Student: The target is a Cthe-2314-like HEPN domain-containing protein from Bacillota: MTLDDFHFMVGQTIMYCQVIEHDVKHIYAAMHVGDFYENLDKIKKWSLGQTVQKLKELDFNSKSHYISANDYNFLKQMTEKRNHWCHQTYQNFLYNKQFLQSKEYADECRKLAHDNGRLLDVCDALEKVRIQAVKDFGRD

The starting binder is a nanobody: EVQLVESGGGLVQAGGSLRLSCVASGIIIDSNQMAWYRQPPGNERDWVATILRESTFYADSVKGRFTVSRDNAKNTLYLQMNSLEPEDTATYYCWDLTRRIWGQGTLVTVSS

Structure prediction before any mutation:
Amino acid sequence: MTLDDFHFMVGQTIMYCQVIEHDVKHIYAAMHVGDFYENLDKIKKWSLGQTVQKLKELDFNSKSHYISANDYNFLKQMTEKRNHWCHQTYQNFLYNKQFLQSKEYADECRKLAHDNGRLLDVCDALEKVRIQAVKDFGRD
Amino acid sequence: EVQLVESGGGLVQAGGSLRLSCVASGIIIDSNQMAWYRQPPGNERDWVATILRESTFYADSVKGRFTVSRDNAKNTLYLQMNSLEPEDTATYYCWDLTRRIWGQGTLVTVSS
């Protein structure tokens, strides 16, 4: 993978992470009792992991079951993926001037290709869930 | 209309080979990020391979046996599958990640 393609895919991956975090919080706020915007404000400092756990509890206690068990499992792992791609991706470039020629870079490119695709798939799924939950709970 | 149409699936004996095609229409795929995914019966979709420009990446379960390639003149993505095993039985999907379009899938059944 060229360095330019790597930067492009990392940028996409960061964007997908941000969209997923936004949508998880909006789904929770839509489904929770009370005012939608007050719910958003109350949870705005929650970690992704905390938000996912609370949403899972709310979703499994409802009739709807908006999100699959497989997608909840992925969302629980997403904090680690977000930290890697958002905060740790470029650390090896600082300490290894030959990183682009290394096996470690090749392994990172493979990991990026997989994570990028999986995150996009979850983005698309959660967007549909957010739109439906906002409608079902009268938040539109 | 933009479409991805997979073909080349079928029944094959273990150890055999198959080549899947994904023909794109309404778009040019020559630099797009594209992938093959598969869904085994009763299971979730699994990543198989990704191509971005000239770079290719494979899931560990298929590395060395499967090859993703692209023919820009034919606007077609390929998956060459060698040394097929019964666990390769799945519906195989072509995905254009740039355009956010899935194909409808082609069934591959590997008998022992």

Where do they meet?

Tutor: On a mostly helical surface. The binder's CDR2 loop covers target Met1, Asp5, Met9, Cys109 and Ala113, CDR1 reaches Asn116, and CDR3 lies along Gly117, Leu120, Asp121 and Asp124. The framework meets target Asn70, Arg110 and His114. Numbering is sequential along each chain and follows no antibody scheme. All structures and outcomes here come from computation rather than measurement. Each trial mutates the reference, the best design so far, and is compared with it.

Student: Trial 1 changes glutamine 33 to asparagine and tyrosine 58 to methionine. Gln33 hydrogen-bonds to target Asn116, while Tyr58 grazes Arg110. What happens?

Tutor: The pair ranks far worse, with no reliable placement on the target. The shorter amide may not reach Asn116, but either mutation could be responsible.

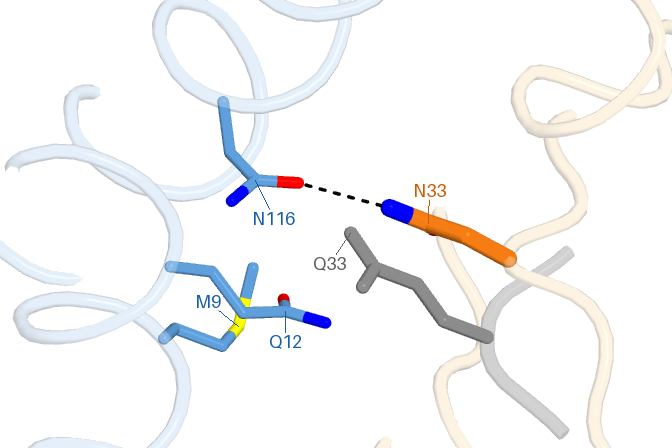
Glutamine 33 to asparagine near target Met9, Gln12 and Asn116, with the old side chain gray, the new one orange and target residues blue. Throughout, dashed lines are the polar contacts of just the one model drawn; only those that persist from model to model count as bonds in the text.

Student: Arg53 forms a salt bridge with target Asp5. What about trial 2, arginine 53 to tyrosine?

Tutor: It ranks far worse, and its position becomes uncertain. A bulky neutral ring is probably a poor partner for that carboxylate.

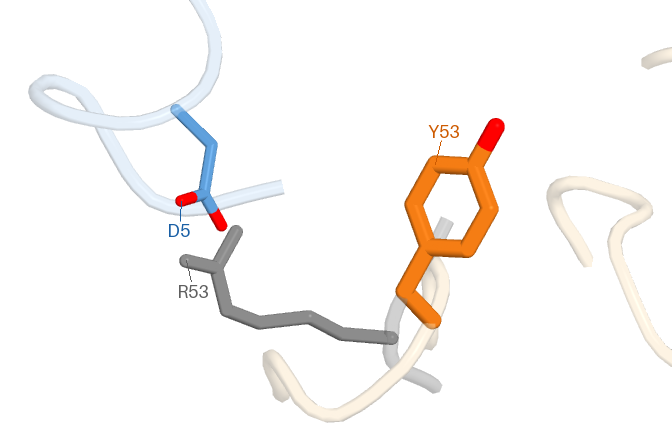
Arginine 53 to tyrosine beside target Asp5.

Student: Trial 3 changes tryptophan 95 to glutamine, where the CDR3 ring rests against target Gly117, Leu120 and Asp121.

Tutor: That ranks far worse and yields no convincing complex. Glycine leaves room on a helix for a broad ring, and a flexible, polar glutamine probably cannot fill it.

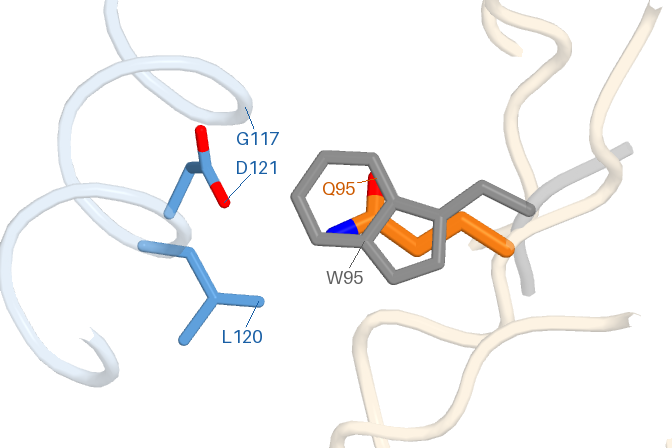
Tryptophan 95 to glutamine near target Gly117, Leu120 and Asp121.

Student: Trial 4 combines threonine 50 to alanine with leucine 52 to tryptophan in CDR2. Thr50 touches target Ala113, and Leu52 touches Asp5 and Met9.

Tutor: Together they rank far worse, leaving the interface unresolved. Tryptophan might crowd the helix, or alanine might leave a gap.

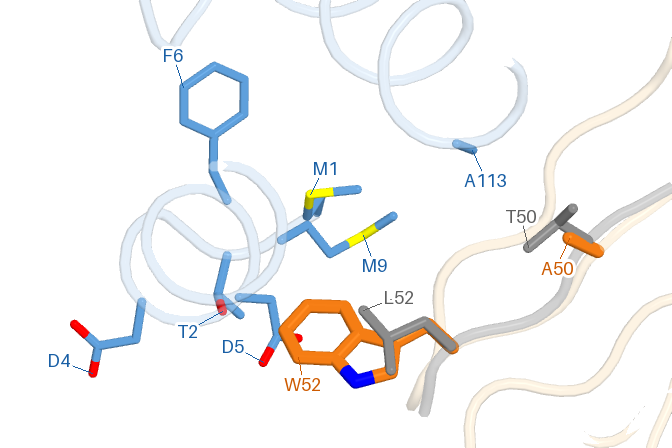
Leucine 52 to tryptophan and threonine 50 to alanine, overlaid on the reference pose near target Asp5, Met9 and Ala113.

Student: Trial 5 makes phenylalanine 57 to leucine and arginine 100 to isoleucine. Phe57 contacts target Met1, Cys109 and Ala113; Arg100 lies against Leu120 and forms a salt bridge with Asp124.

Tutor: The variant ranks far worse and cannot be placed reliably. Isoleucine cannot make the salt bridge, which may matter, though this trial does not separate the mutations.

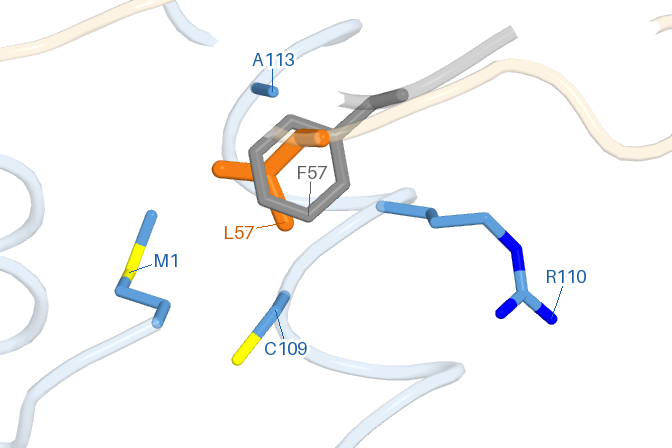
Phenylalanine 57 to leucine near target Met1, Cys109, Arg110 and Ala113.

Student: Leu97 in CDR3 leans on target Leu120. How does trial 6, leucine 97 to isoleucine, fare?

Tutor: Despite their similarity, isoleucine ranks far worse, with no dependable pose. Branching next to the backbone may disturb the loop or its fit against the helix.

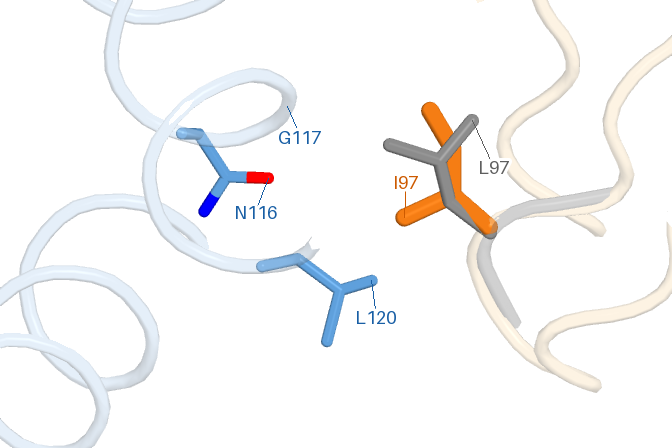
Leucine 97 to isoleucine, overlaid on the reference pose near target Asn116, Gly117 and Leu120.

Student: Trial 7 is arginine 100 to isoleucine alone, at the contact with target Leu120 and Asp124.

Tutor: It ranks far worse, and the placement is doubtful. A short hydrocarbon probably suits the acidic neighborhood poorly. This mutation could explain trial 5 by itself, so Leu57's effect remains unknown.

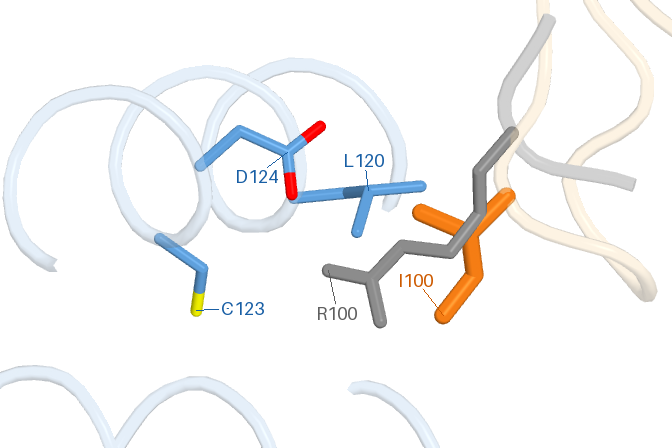
Arginine 100 to isoleucine near target Leu120, Cys123 and Asp124.

Student: Trial 8 pairs glutamine 33 to leucine with leucine 52 to tryptophan. The old residues meet target Asn116, and Asp5 and Met9, respectively.

Tutor: This combination ranks far worse, without a trustworthy interface. Leucine's side chain cannot hydrogen-bond to Asn116, and Trp52 may be too large, but neither is tested alone.

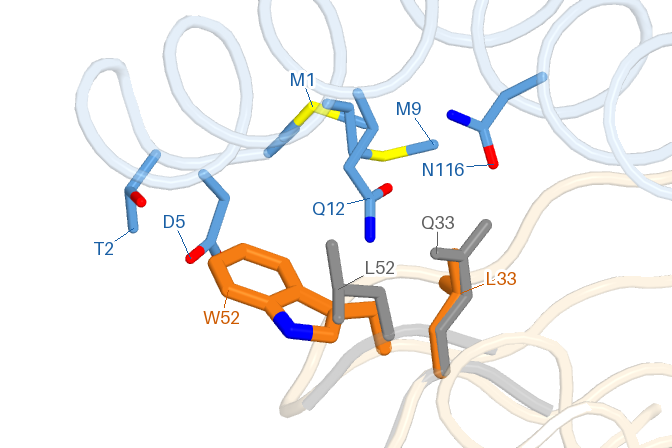
Leucine 52 to tryptophan and glutamine 33 to leucine, overlaid on the reference pose near target Asp5, Met9, Gln12 and Asn116.

Student: Trial 9 changes leucine 97 to methionine, opposite target Leu120.

Tutor: Methionine ranks better and enters the reference. It keeps the Leu120 contact. Elsewhere, Gln33 gains a hydrogen bond to target Gln12, framework Trp47 reaches target Ala113, and Leu52 reaches target Phe8. A flexible, unbranched chain may let the whole face settle in a way that leucine and isoleucine do not.

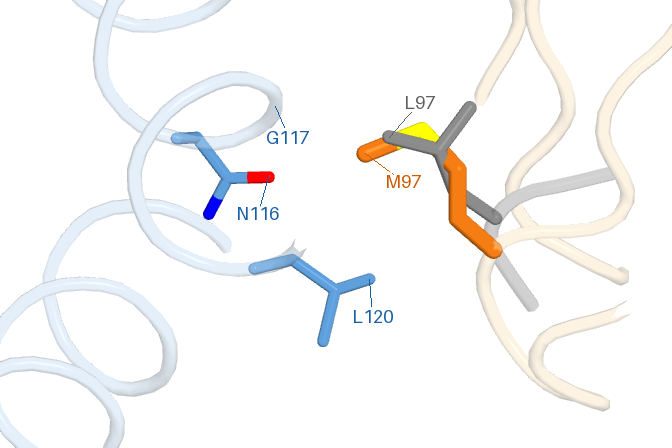
Leucine 97 to methionine near target Asn116, Gly117 and Leu120.

Student: With Met97 in place, trial 10 changes arginine 100 to tyrosine, replacing the side chain that touches target Leu120 and pairs with Asp124.

Tutor: It ranks worse. Tyr100 contacts target Leu120, Asp121 and Asp124 and hydrogen-bonds to Asp121, but these apparently do not make up for the lost salt bridge.

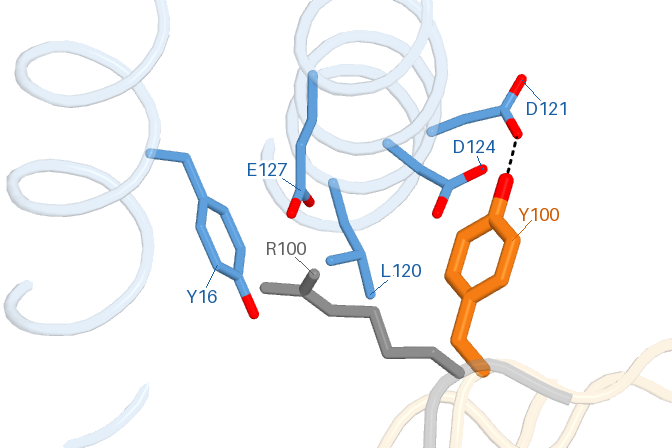
Arginine 100 to tyrosine near target Leu120, Asp121 and Asp124.

Student: Trial 11 makes leucine 52 to valine and serine 55 to histidine. Leu52 now touches target Asp5, Phe8 and Met9; Ser55 sits against Met1 and Asp5, hydrogen-bonding to the latter.

Tutor: The result ranks far worse, with no clear arrangement of the partners. Valine may fall short of the hydrophobic patch, or histidine may not fit where serine does.

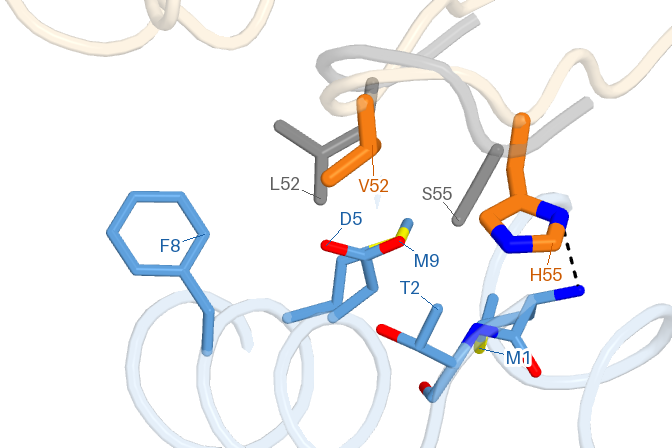
Serine 55 to histidine and leucine 52 to valine near target Met1, Asp5, Phe8 and Met9.

Student: And trial 12, serine 55 to tyrosine alone, at that contact with target Met1 and Asp5?

Tutor: Tyrosine ranks far worse, and no reliable pose emerges. Both residues carry a hydroxyl, but the ring probably holds it too far out for Asp5 and crowds the start of the target chain.

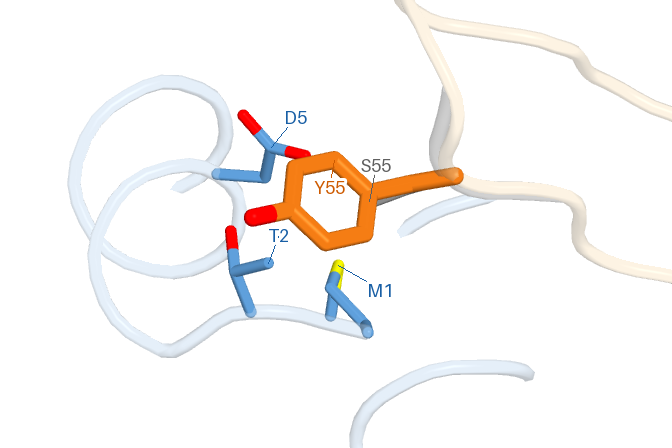
Serine 55 to tyrosine, overlaid on the reference pose near target Met1, Thr2 and Asp5.

Student: Trial 13 repeats arginine 53 to tyrosine at the salt bridge with target Asp5, now alongside Met97.

Tutor: Again it ranks far worse, with uncertain placement. Met97 does not rescue what seems to be a local mismatch.

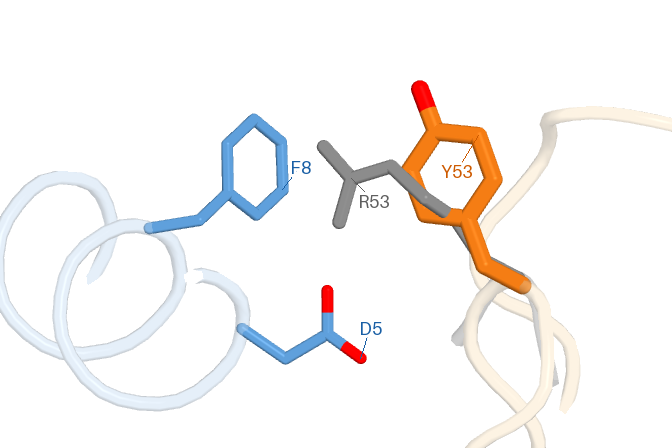
Arginine 53 to tyrosine, overlaid on the reference pose near target Asp5 and Phe8.

Student: Trial 14 combines arginine 53 to asparagine with tyrosine 58 to valine. Arg53 pairs with target Asp5, and Tyr58 only brushes Arg110.

Tutor: This ranks better, and both mutations carry forward. Asn53 hydrogen-bonds to Asp5, Val58 stays at the fringe of Arg110, and binder Asp60 loses some packing against that arginine. A compact polar partner for Asp5 seems sufficient without a charge, though the gain cannot be assigned to either mutation.

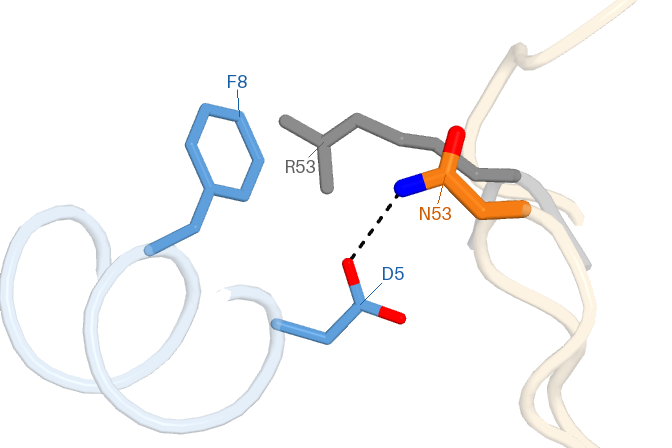
Arginine 53 to asparagine near target Asp5 and Phe8.

Student: Trial 15 changes tryptophan 95 to tyrosine, over target Gly117, Leu120 and Asp121.

Tutor: It ranks about the same, so the reference keeps Trp95. The pose shifts: Tyr95 retains only Leu120, while binder Tyr37 meets Gly117 and Leu120 and hydrogen-bonds to the Gly117 backbone. Trp47 loses target Arg110, Leu52 loses Phe8, and Ser55 loses its hydrogen bond to Asp5. With Tyr37's help, a smaller ring apparently covers the patch where glutamine does not.

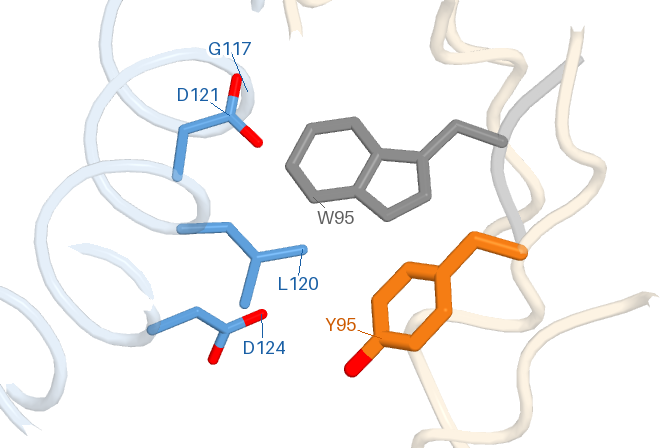
Tryptophan 95 to tyrosine near target Gly117, Leu120, Asp121 and Asp124.

Student: Trial 16 makes glutamine 33 to proline and phenylalanine 57 to tryptophan. Gln33 hydrogen-bonds to target Gln12 and Asn116; Phe57 covers Met1, Cys109 and Ala113.

Tutor: They rank far worse, leaving the complex ill-defined. Proline cannot supply those hydrogen bonds and may distort CDR1, while tryptophan may be oversized. Either could account for it.

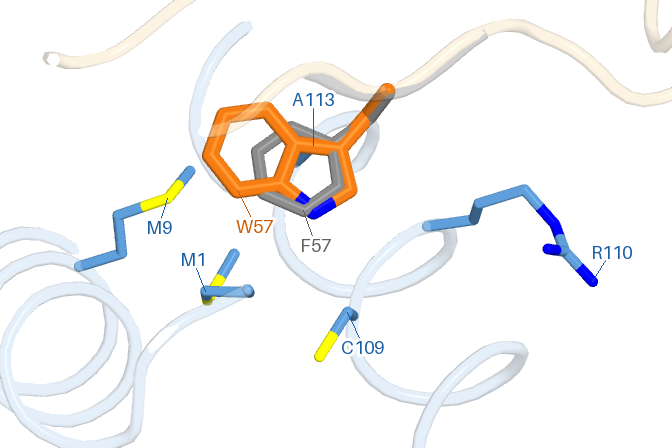
Phenylalanine 57 to tryptophan, overlaid on the reference pose near target Met1, Cys109 and Ala113.

Student: What of trial 17, phenylalanine 57 to valine, on the same target patch of Met1, Cys109 and Ala113?

Tutor: Valine ranks better and joins the reference. It keeps those contacts and adds target Arg110. A compact hydrophobic side chain probably lets this part of CDR2 sit more snugly against the helix.

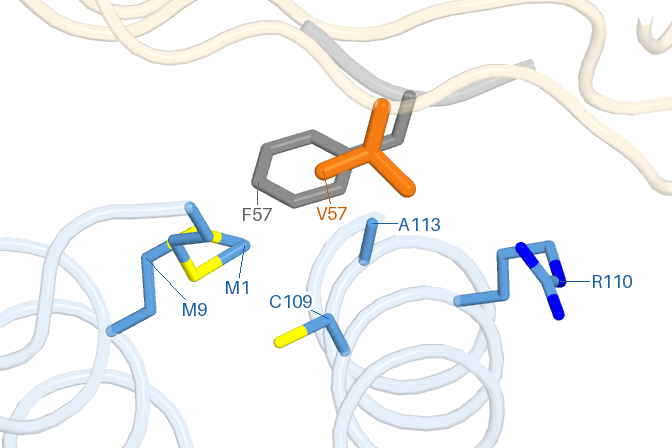
Phenylalanine 57 to valine near target Met1, Cys109, Arg110 and Ala113.

Student: Trial 18 pairs glutamine 33 to arginine with arginine 100 to lysine. Gln33 bonds to target Gln12 and Asn116, while Arg100 touches Leu120 and pairs with Asp124.

Tutor: The pair ranks far worse. Arg33 keeps those hydrogen bonds and adds target Tyr16; Lys100 lies against Asp124 and keeps the salt bridge, but loses Leu120. The contacts do not readily explain so large a drop.

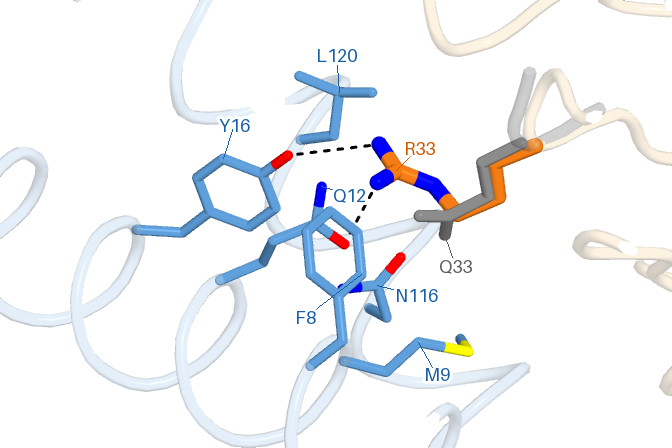
Glutamine 33 to arginine near target Gln12, Tyr16 and Asn116.

Student: Which design is best overall?

Tutor: The one from trial 17, carrying Asn53, Val57, Val58 and Met97. It ranks far better than the start, and its interface is predicted with confidence. Its sequence is: EVQLVESGGGLVQAGGSLRLSCVASGIIIDSNQMAWYRQPPGNERDWVATILNESTVVADSVKGRFTVSRDNAKNTLYLQMNSLEPEDTATYYCWDMTRRIWGQGTLVTVSS

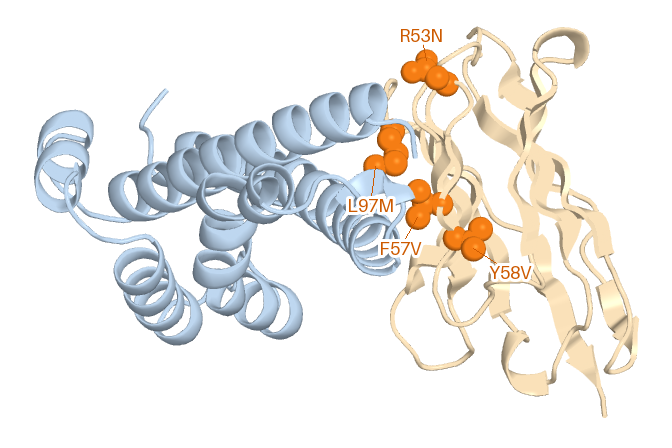
The final complex, with the target pale blue, the binder pale orange and side chains that differ from the start as orange spheres.

Student: So what does this target want from a binder?

Tutor: Along target Gly117 to Asp124, the predictions favor an aromatic ring at binder position 95, flexible methionine at 97, and arginine at 100, which both covers Leu120 and pairs with Asp124.

In CDR2 they favor modest size: polar Asn53 and Ser55 hydrogen-bonding to target Asp5, with Ser55 also reaching the Thr2 backbone, Leu52 against Phe8 and Met9, and Val57 against Met1, Cys109, Arg110 and Ala113. Binder Gln33 links target Gln12 and Asn116. Keeping Gln33 and Leu52 looks prudent, although both change only alongside other mutations.

In the framework, Trp47 rests on target Arg110, Ala113 and His114, and Asp60 forms a salt bridge with Arg110, while Lys63 brings a like charge near it. None of these is tested.

The predictions disfavor tyrosine at 53 or 55, glutamine at 95, isoleucine at 97, and uncharged isoleucine or tyrosine at 100.